An arginine, one of several displayed on the target's strands, lay under the first helix of a 66-residue minibinder. The target was a RelE/StbE family mRNA interferase toxin from a type II toxin-antitoxin system of Nostocales.

Target sequence: MNKYKIEFSNAASKQLKKLPIKVRTRIQTKIDELADNPRPNGVVKLEDSDNGYRIRVGSYRVLYDIFDDVLLINVVRVGHHKEVYRDE

Starting binder: QSPEEREIDRVSDPAMDAAYNERQIHVKAFKAANGGTLTEAQKQEIDRIFSVAFEKHLAEEKRKAQ

Folding the sequences together gives this model.
Amino acid sequence: MNKYKIEFSNAASKQLKKLPIKVRTRIQTKIDELADNPRPNGVVKLEDSDNGYRIRVGSYRVLYDIFDDVLLINVVRVGHHKEVYRDE
Amino acid sequence: QSPEEREIDRVSDPAMDAAYNERQIHVKAFKAANGGTLTEAQKQEIDRIFSVAFEKHLAEEKRKAQ
């Protein structure tokens, strides 16, 4: 009961698929760690949101929701700020 | 690190956070209208809303930084 399930938005899935293998692996490792530690050191809580958080992985950002009541993490967006300009 | 990269980092994080919050307003409204879940069409729409909102907020943050 202490592990979170991780789901990905359509946008986050597409963003991960476009990343170079080494970067994708590094980011995926950090995301997988959220299942055991949903609020790691360095996390930013989005103060105007109910459940929103952001972590940094080098020049990349991972935006995600935490739903503690159902032990769910939903990854909303993954990518470098330049890749956020691209149409999905 | 270039000056452009520093400026991008300084403005992009708040724009990203603001776009997330705009997205979540629509997520809440869609879930209320659809019995607590999102359809596939609504999932595509909230992805589009984030992208549009991010561009809007990024432009605003760049103006503030001037």

Binding was never measured; every structure and outcome here came from computational prediction.

That arginine, target Arg54, formed salt bridges with binder Asp13 and Asp17. Further along helix 1, binder Tyr20 nestled among target Leu46, Leu63 and Val76, hydrogen bonding to Asp65 and the Gly52 backbone. Helix 2 ran past target Ala11, Arg77 and Tyr85. This design was the first template, meaning the best so far, from which each mutant was made and against which it was judged.

The first mutant carried glutamate in place of Asp13, aspartate in place of Ser51 and arginine in place of Glu55, and it ranked better. The longer Glu13 kept the salt bridges to target Arg54 and Arg61 and also reached Arg56. On helix 2, Asp51 turned a hydrogen bond with target Arg77 into a salt bridge, while Arg55 gave up the packing against target Tyr85. The added charge pairs probably helped, though no substitution was isolated. All three passed into the template.

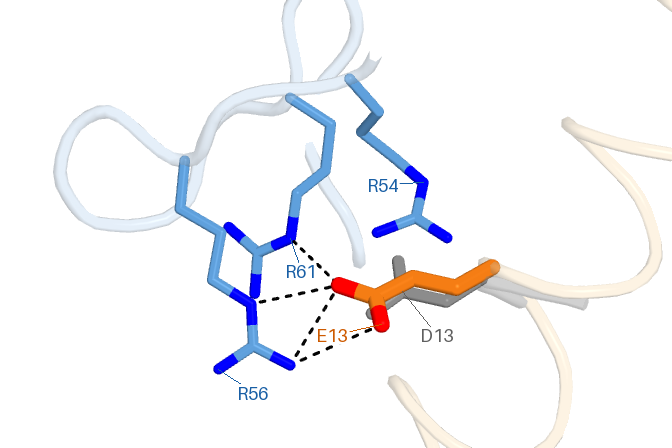
Glutamate in place of Asp13, with the old side chain gray, the new one orange, and target Arg54, Arg56 and Arg61 blue. Here and below, any dashes link polar atoms that lie close in one sampled model; the discussion ignores those that don't recur across predictions.

With glutamine in place of Glu13, predicted affinity fell. The amide still lay against target Arg54 and hydrogen bonded to it, but the salt bridges were gone. Since the two side chains are nearly the same size, charge was the likely difference.

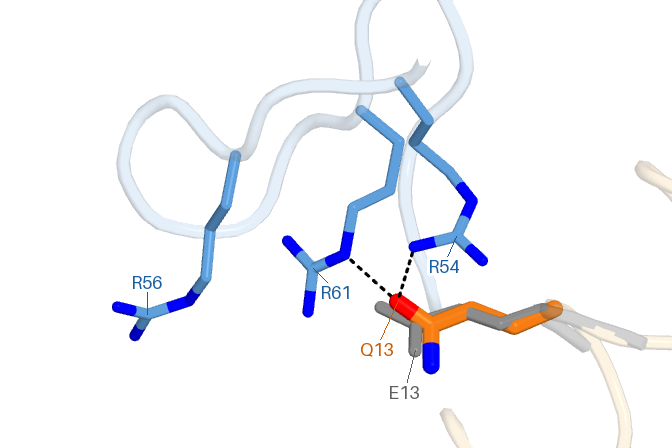
Glutamine in place of Glu13, beside target Arg54, Arg56 and Arg61.

A mutant combining aspartate in place of Glu13, valine in place of Asp17 and glutamine in place of Phe50 ranked far worse. It could not be placed reliably on the target, so its contacts were unknown. In the template, Asp17 had paired with target Arg54, and Phe50 had covered target Leu63 and Arg77. Shortening one acid while removing another and an aromatic ring may have cost too much at once.

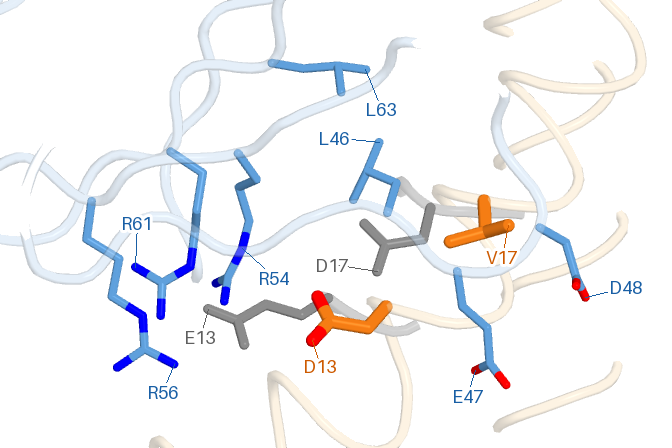
Valine in place of Asp17 and aspartate in place of Glu13, with target Leu46, Arg54, Arg56 and Arg61.

Aspartate in place of Glu13, methionine in place of Asp17 and histidine in place of Lys43 together lowered predicted affinity. Asp13 bridged only to target Arg54, while Met17 lost that pairing and lay along the target's Leu46 to Asp48 loop. Position 43 merely grazed target Asn10 either way, so the thinner charge network on helix 1 seemed the likelier cause.

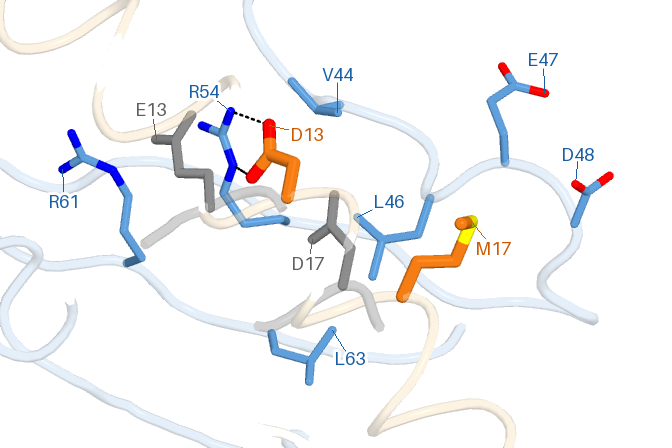
Aspartate in place of Glu13 and methionine in place of Asp17, near target Leu46, Glu47, Asp48 and Arg54.

Next came aspartate in place of Glu4, histidine in place of Asn21 and alanine in place of Arg23, which ranked worse. Position 4 had no lasting contact before or after. His21 rested on target Asp48, where asparagine had hydrogen bonded to the target's Glu47 backbone, and Ala23 fell short of target Val76. Binder Tyr20 also left that valine, and binder Asp47 left target Ala11. Any of these losses could have contributed.

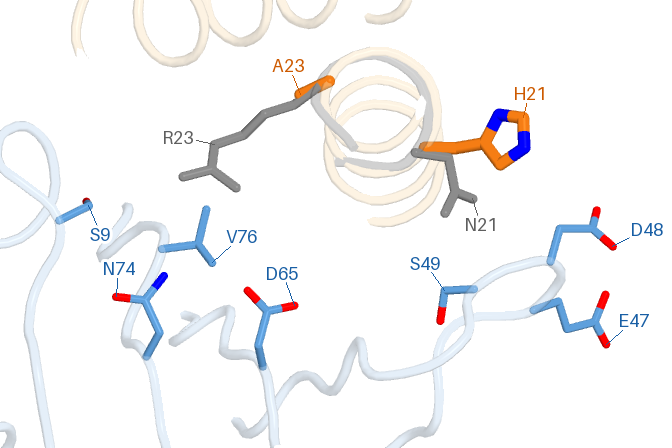
Histidine in place of Asn21 and alanine in place of Arg23, with target Glu47, Asp48 and Val76.

Predicted affinity fell steeply with aspartate in place of Ile8. Early in helix 1, the isoleucine had fitted against target His81, Lys82 and Tyr85; aspartate hardly reached this patch, and neighbouring binder Asp9 lost its links to target Arg61 and His81. A short, charged group was presumably a poor replacement for a bulky packing surface.

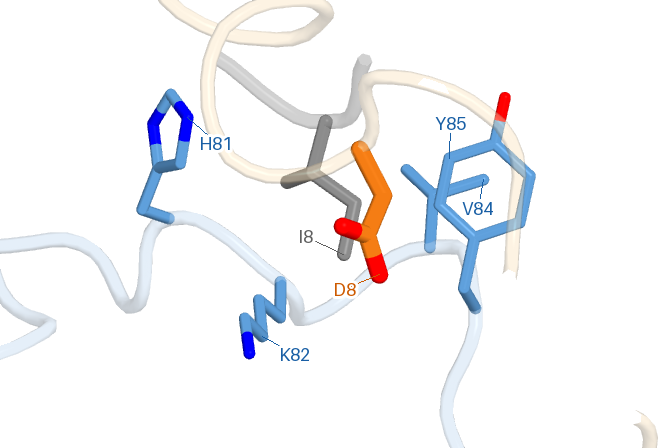
Aspartate in place of Ile8, facing target His81, Lys82, Val84 and Tyr85.

Tyrosine in place of Asp47 ranked far worse. From helix 2, the aspartate had hydrogen bonded to the backbone of target Ala11 and formed a salt bridge with target Arg77. A large neutral ring would be unlikely to do both, although the mutant gave no trustworthy binding arrangement in which to check.

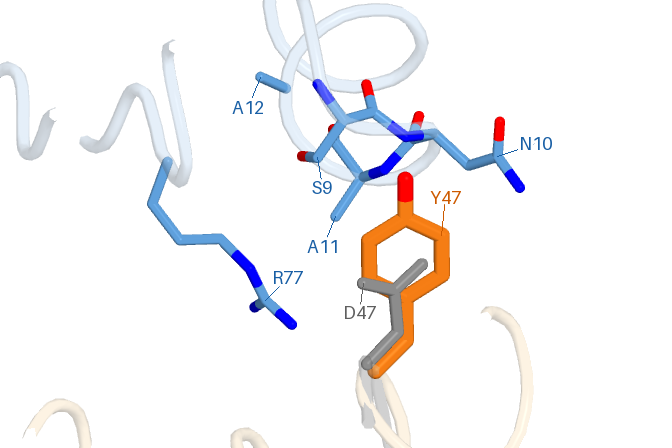
Tyrosine in place of Asp47, laid onto the template's pose near target Ser9, Asn10, Ala11 and Ala12.

Tyrosines in place of Ile8, Glu13 and Phe50 left the ranking about level. Tyr8 held on to target His81 alone, and Tyr50 packed much as phenylalanine had. Tyr13 lost the salt bridges but lay against target Arg54 and Arg61, hydrogen bonding to the latter, while binder Glu5 picked up target Arg56 and Arg61. These gains may have offset the missing charge. The template stayed as it was.

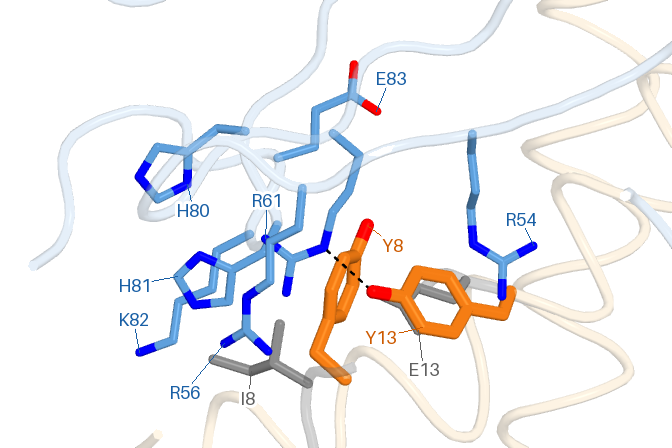
Tyrosines in place of Ile8 and Glu13, with target Arg54, Arg56, Arg61 and His81.

When proline stood in place of Leu58, predicted affinity fell sharply. Leucine had touched target Val84, whereas proline made no stable contact, and binder Lys62 lost its hydrogen bond to that valine's backbone. Proline lacks the amide hydrogen a helix needs, so it probably distorted the end of helix 2.

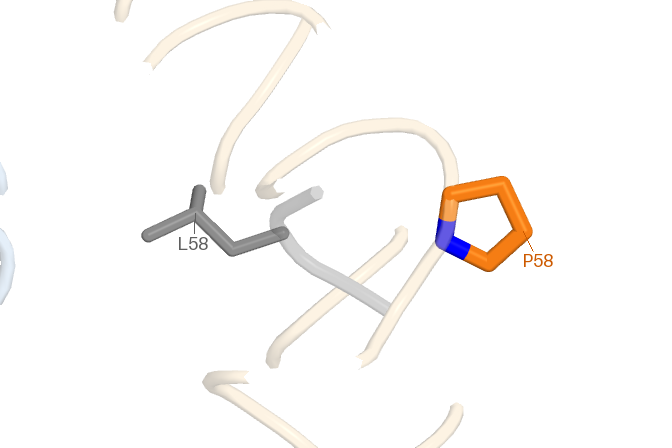
Proline in place of Leu58, with the old binder laid onto the new pose.

Tyrosine in place of Phe54 made little difference to the ranking and was not kept. Phenylalanine had no persistent partner in this template, and tyrosine only brushed target Glu83 and Val84, apparently leaving its hydroxyl little to do.

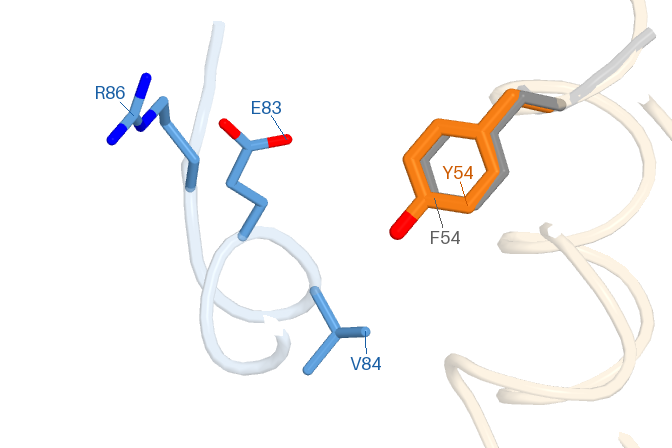
Tyrosine in place of Phe54, near target Glu83, Val84 and Arg86.

The mutant with serine in place of Glu13 ranked worse. Serine scarcely reached target Arg54 and Arg61. It offered neither glutamate's charge nor tyrosine's broad face, which plausibly explained the loss.

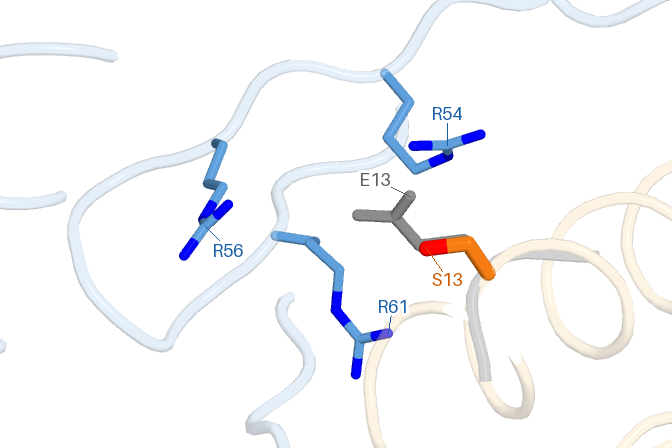
Serine in place of Glu13, with target Arg54, Arg56 and Arg61.

Predicted affinity held steady with glycine in place of Lys28. A salt bridge from helix 1 to target Asp50 disappeared, suggesting that this pairing with a target loop was worth little. The template retained lysine.

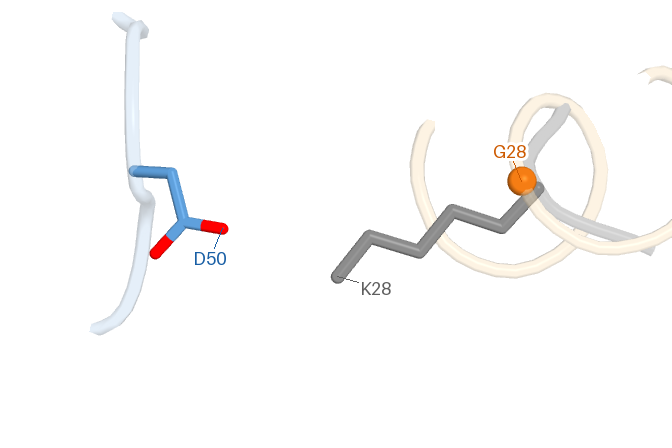
Glycine in place of Lys28, opposite target Asp50.

With glutamate in place of Met16, predicted affinity rose. Methionine had simply leaned on target Arg61; glutamate formed salt bridges with target Arg54 and Arg61 and packed against Leu63. Nearby, binder Asp17 gained a hydrogen bond to the target's Glu47 backbone. Glutamate seemed to suit this mid-helix position by answering the positive charge while still offering a short hydrocarbon stem for packing. This mutant became the template.

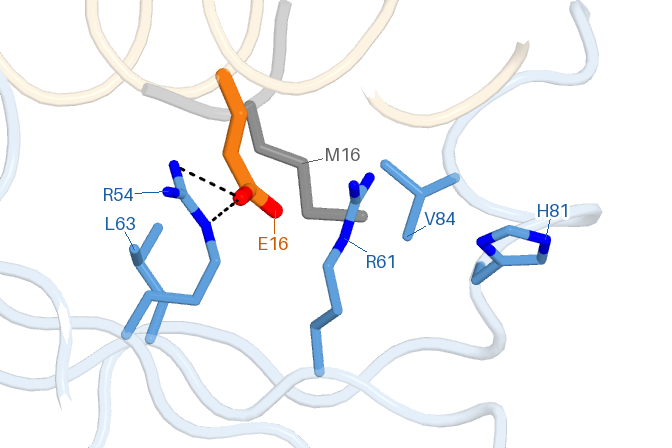
Glutamate in place of Met16, among target Arg54, Arg61 and Leu63.

Alanine in place of Leu58 ranked better and was carried forward. In the updated template, leucine had rested on target Tyr85, whereas alanine only skimmed target Val84. Binder Val11 and Ser12 settled onto that valine, and binder Glu13 gained a backbone hydrogen bond with target Arg54 while losing its bridge to Arg61. The contacts did not clearly explain the gain. Perhaps a small residue that, unlike proline, favors a helix allowed the interface to reseat.

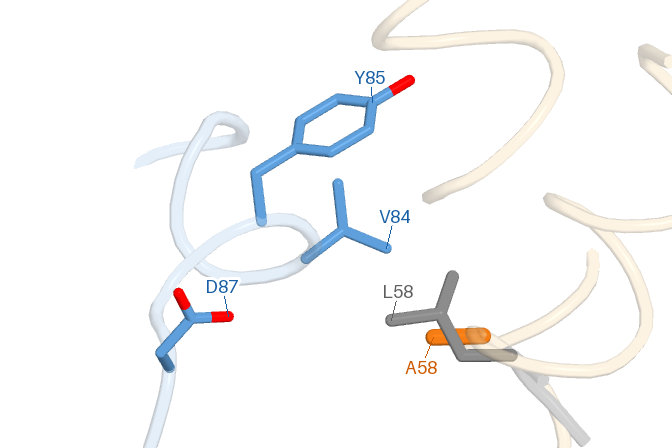
Alanine in place of Leu58, near target Val84, Tyr85 and Asp87.

Lysine in place of Glu5, aspartate in place of Glu7 and alanine in place of Asp51 brought a large fall in predicted affinity. Position 5 came away from target His81, position 7 lost a faint touch on target Tyr85, and Ala51 could not pair with target Arg77, although binder Glu16 now did. Both the missing acid and a new positive charge facing a basic surface were plausible causes, and they could not be separated.

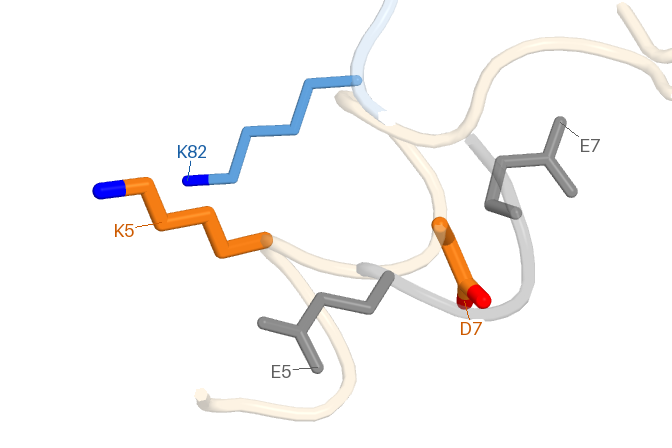
Lysine in place of Glu5 and aspartate in place of Glu7, near target Lys82, with the old binder laid onto the new pose.

A mutant with aspartate in place of Glu5, histidine in place of Glu16 and isoleucine in place of Phe54 ranked far worse. Asp5 still met target His81. His16 lost the salt bridge to target Arg54 and hardly reached Leu63, while Ile54 kept target Val84 but not Glu83. The earlier gain from Glu16 made its removal a natural suspect, without excluding the other substitutions.

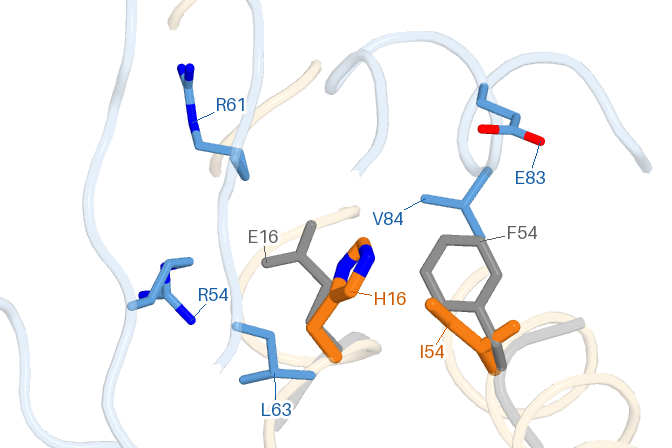
Histidine in place of Glu16 and isoleucine in place of Phe54, with target Arg54, Leu63, Glu83 and Val84.

The best design overall was therefore the template carrying Glu13, Glu16, Asp51, Arg55 and Ala58. It ranked far better than the start, and its interface was predicted with confidence.

Final binder: QSPEEREIDRVSEPAEDAAYNERQIHVKAFKAANGGTLTEAQKQEIDRIFDVAFRKHAAEEKRKAQ

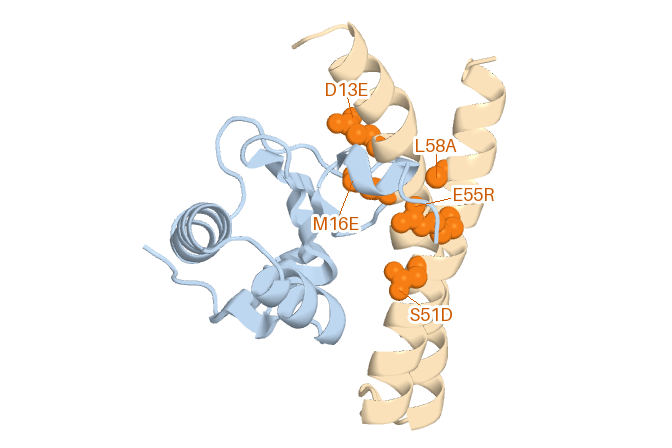
The whole final complex, with the target pale blue, the binder pale orange and the side chains that differ from the start as orange spheres.

Above all, the predictions favored acidic side chains facing the target's arginines. On helix 1, binder Asp9, Glu13, Glu16 and Asp17 served the cluster of target Arg54, Arg56 and Arg61, with the clearest evidence for glutamate at 13 and 16. On helix 2, binder Asp47 held the backbone of target Ala11, and binder Asp51 paired with target Arg77. Around these charges, the preferred models had a bulky binder residue at 8 against target His81, binder Phe50 over target Leu63, and binder Tyr20, never varied, between target Leu46 and Val76. Alanine was preferred at binder position 58, while 28 tolerated glycine and 54 tyrosine. The predictions argued against glutamine or serine at 13, aspartate at 8, tyrosine at 47, proline late in helix 2, and combinations that stripped the acid from 16, 17 or 51.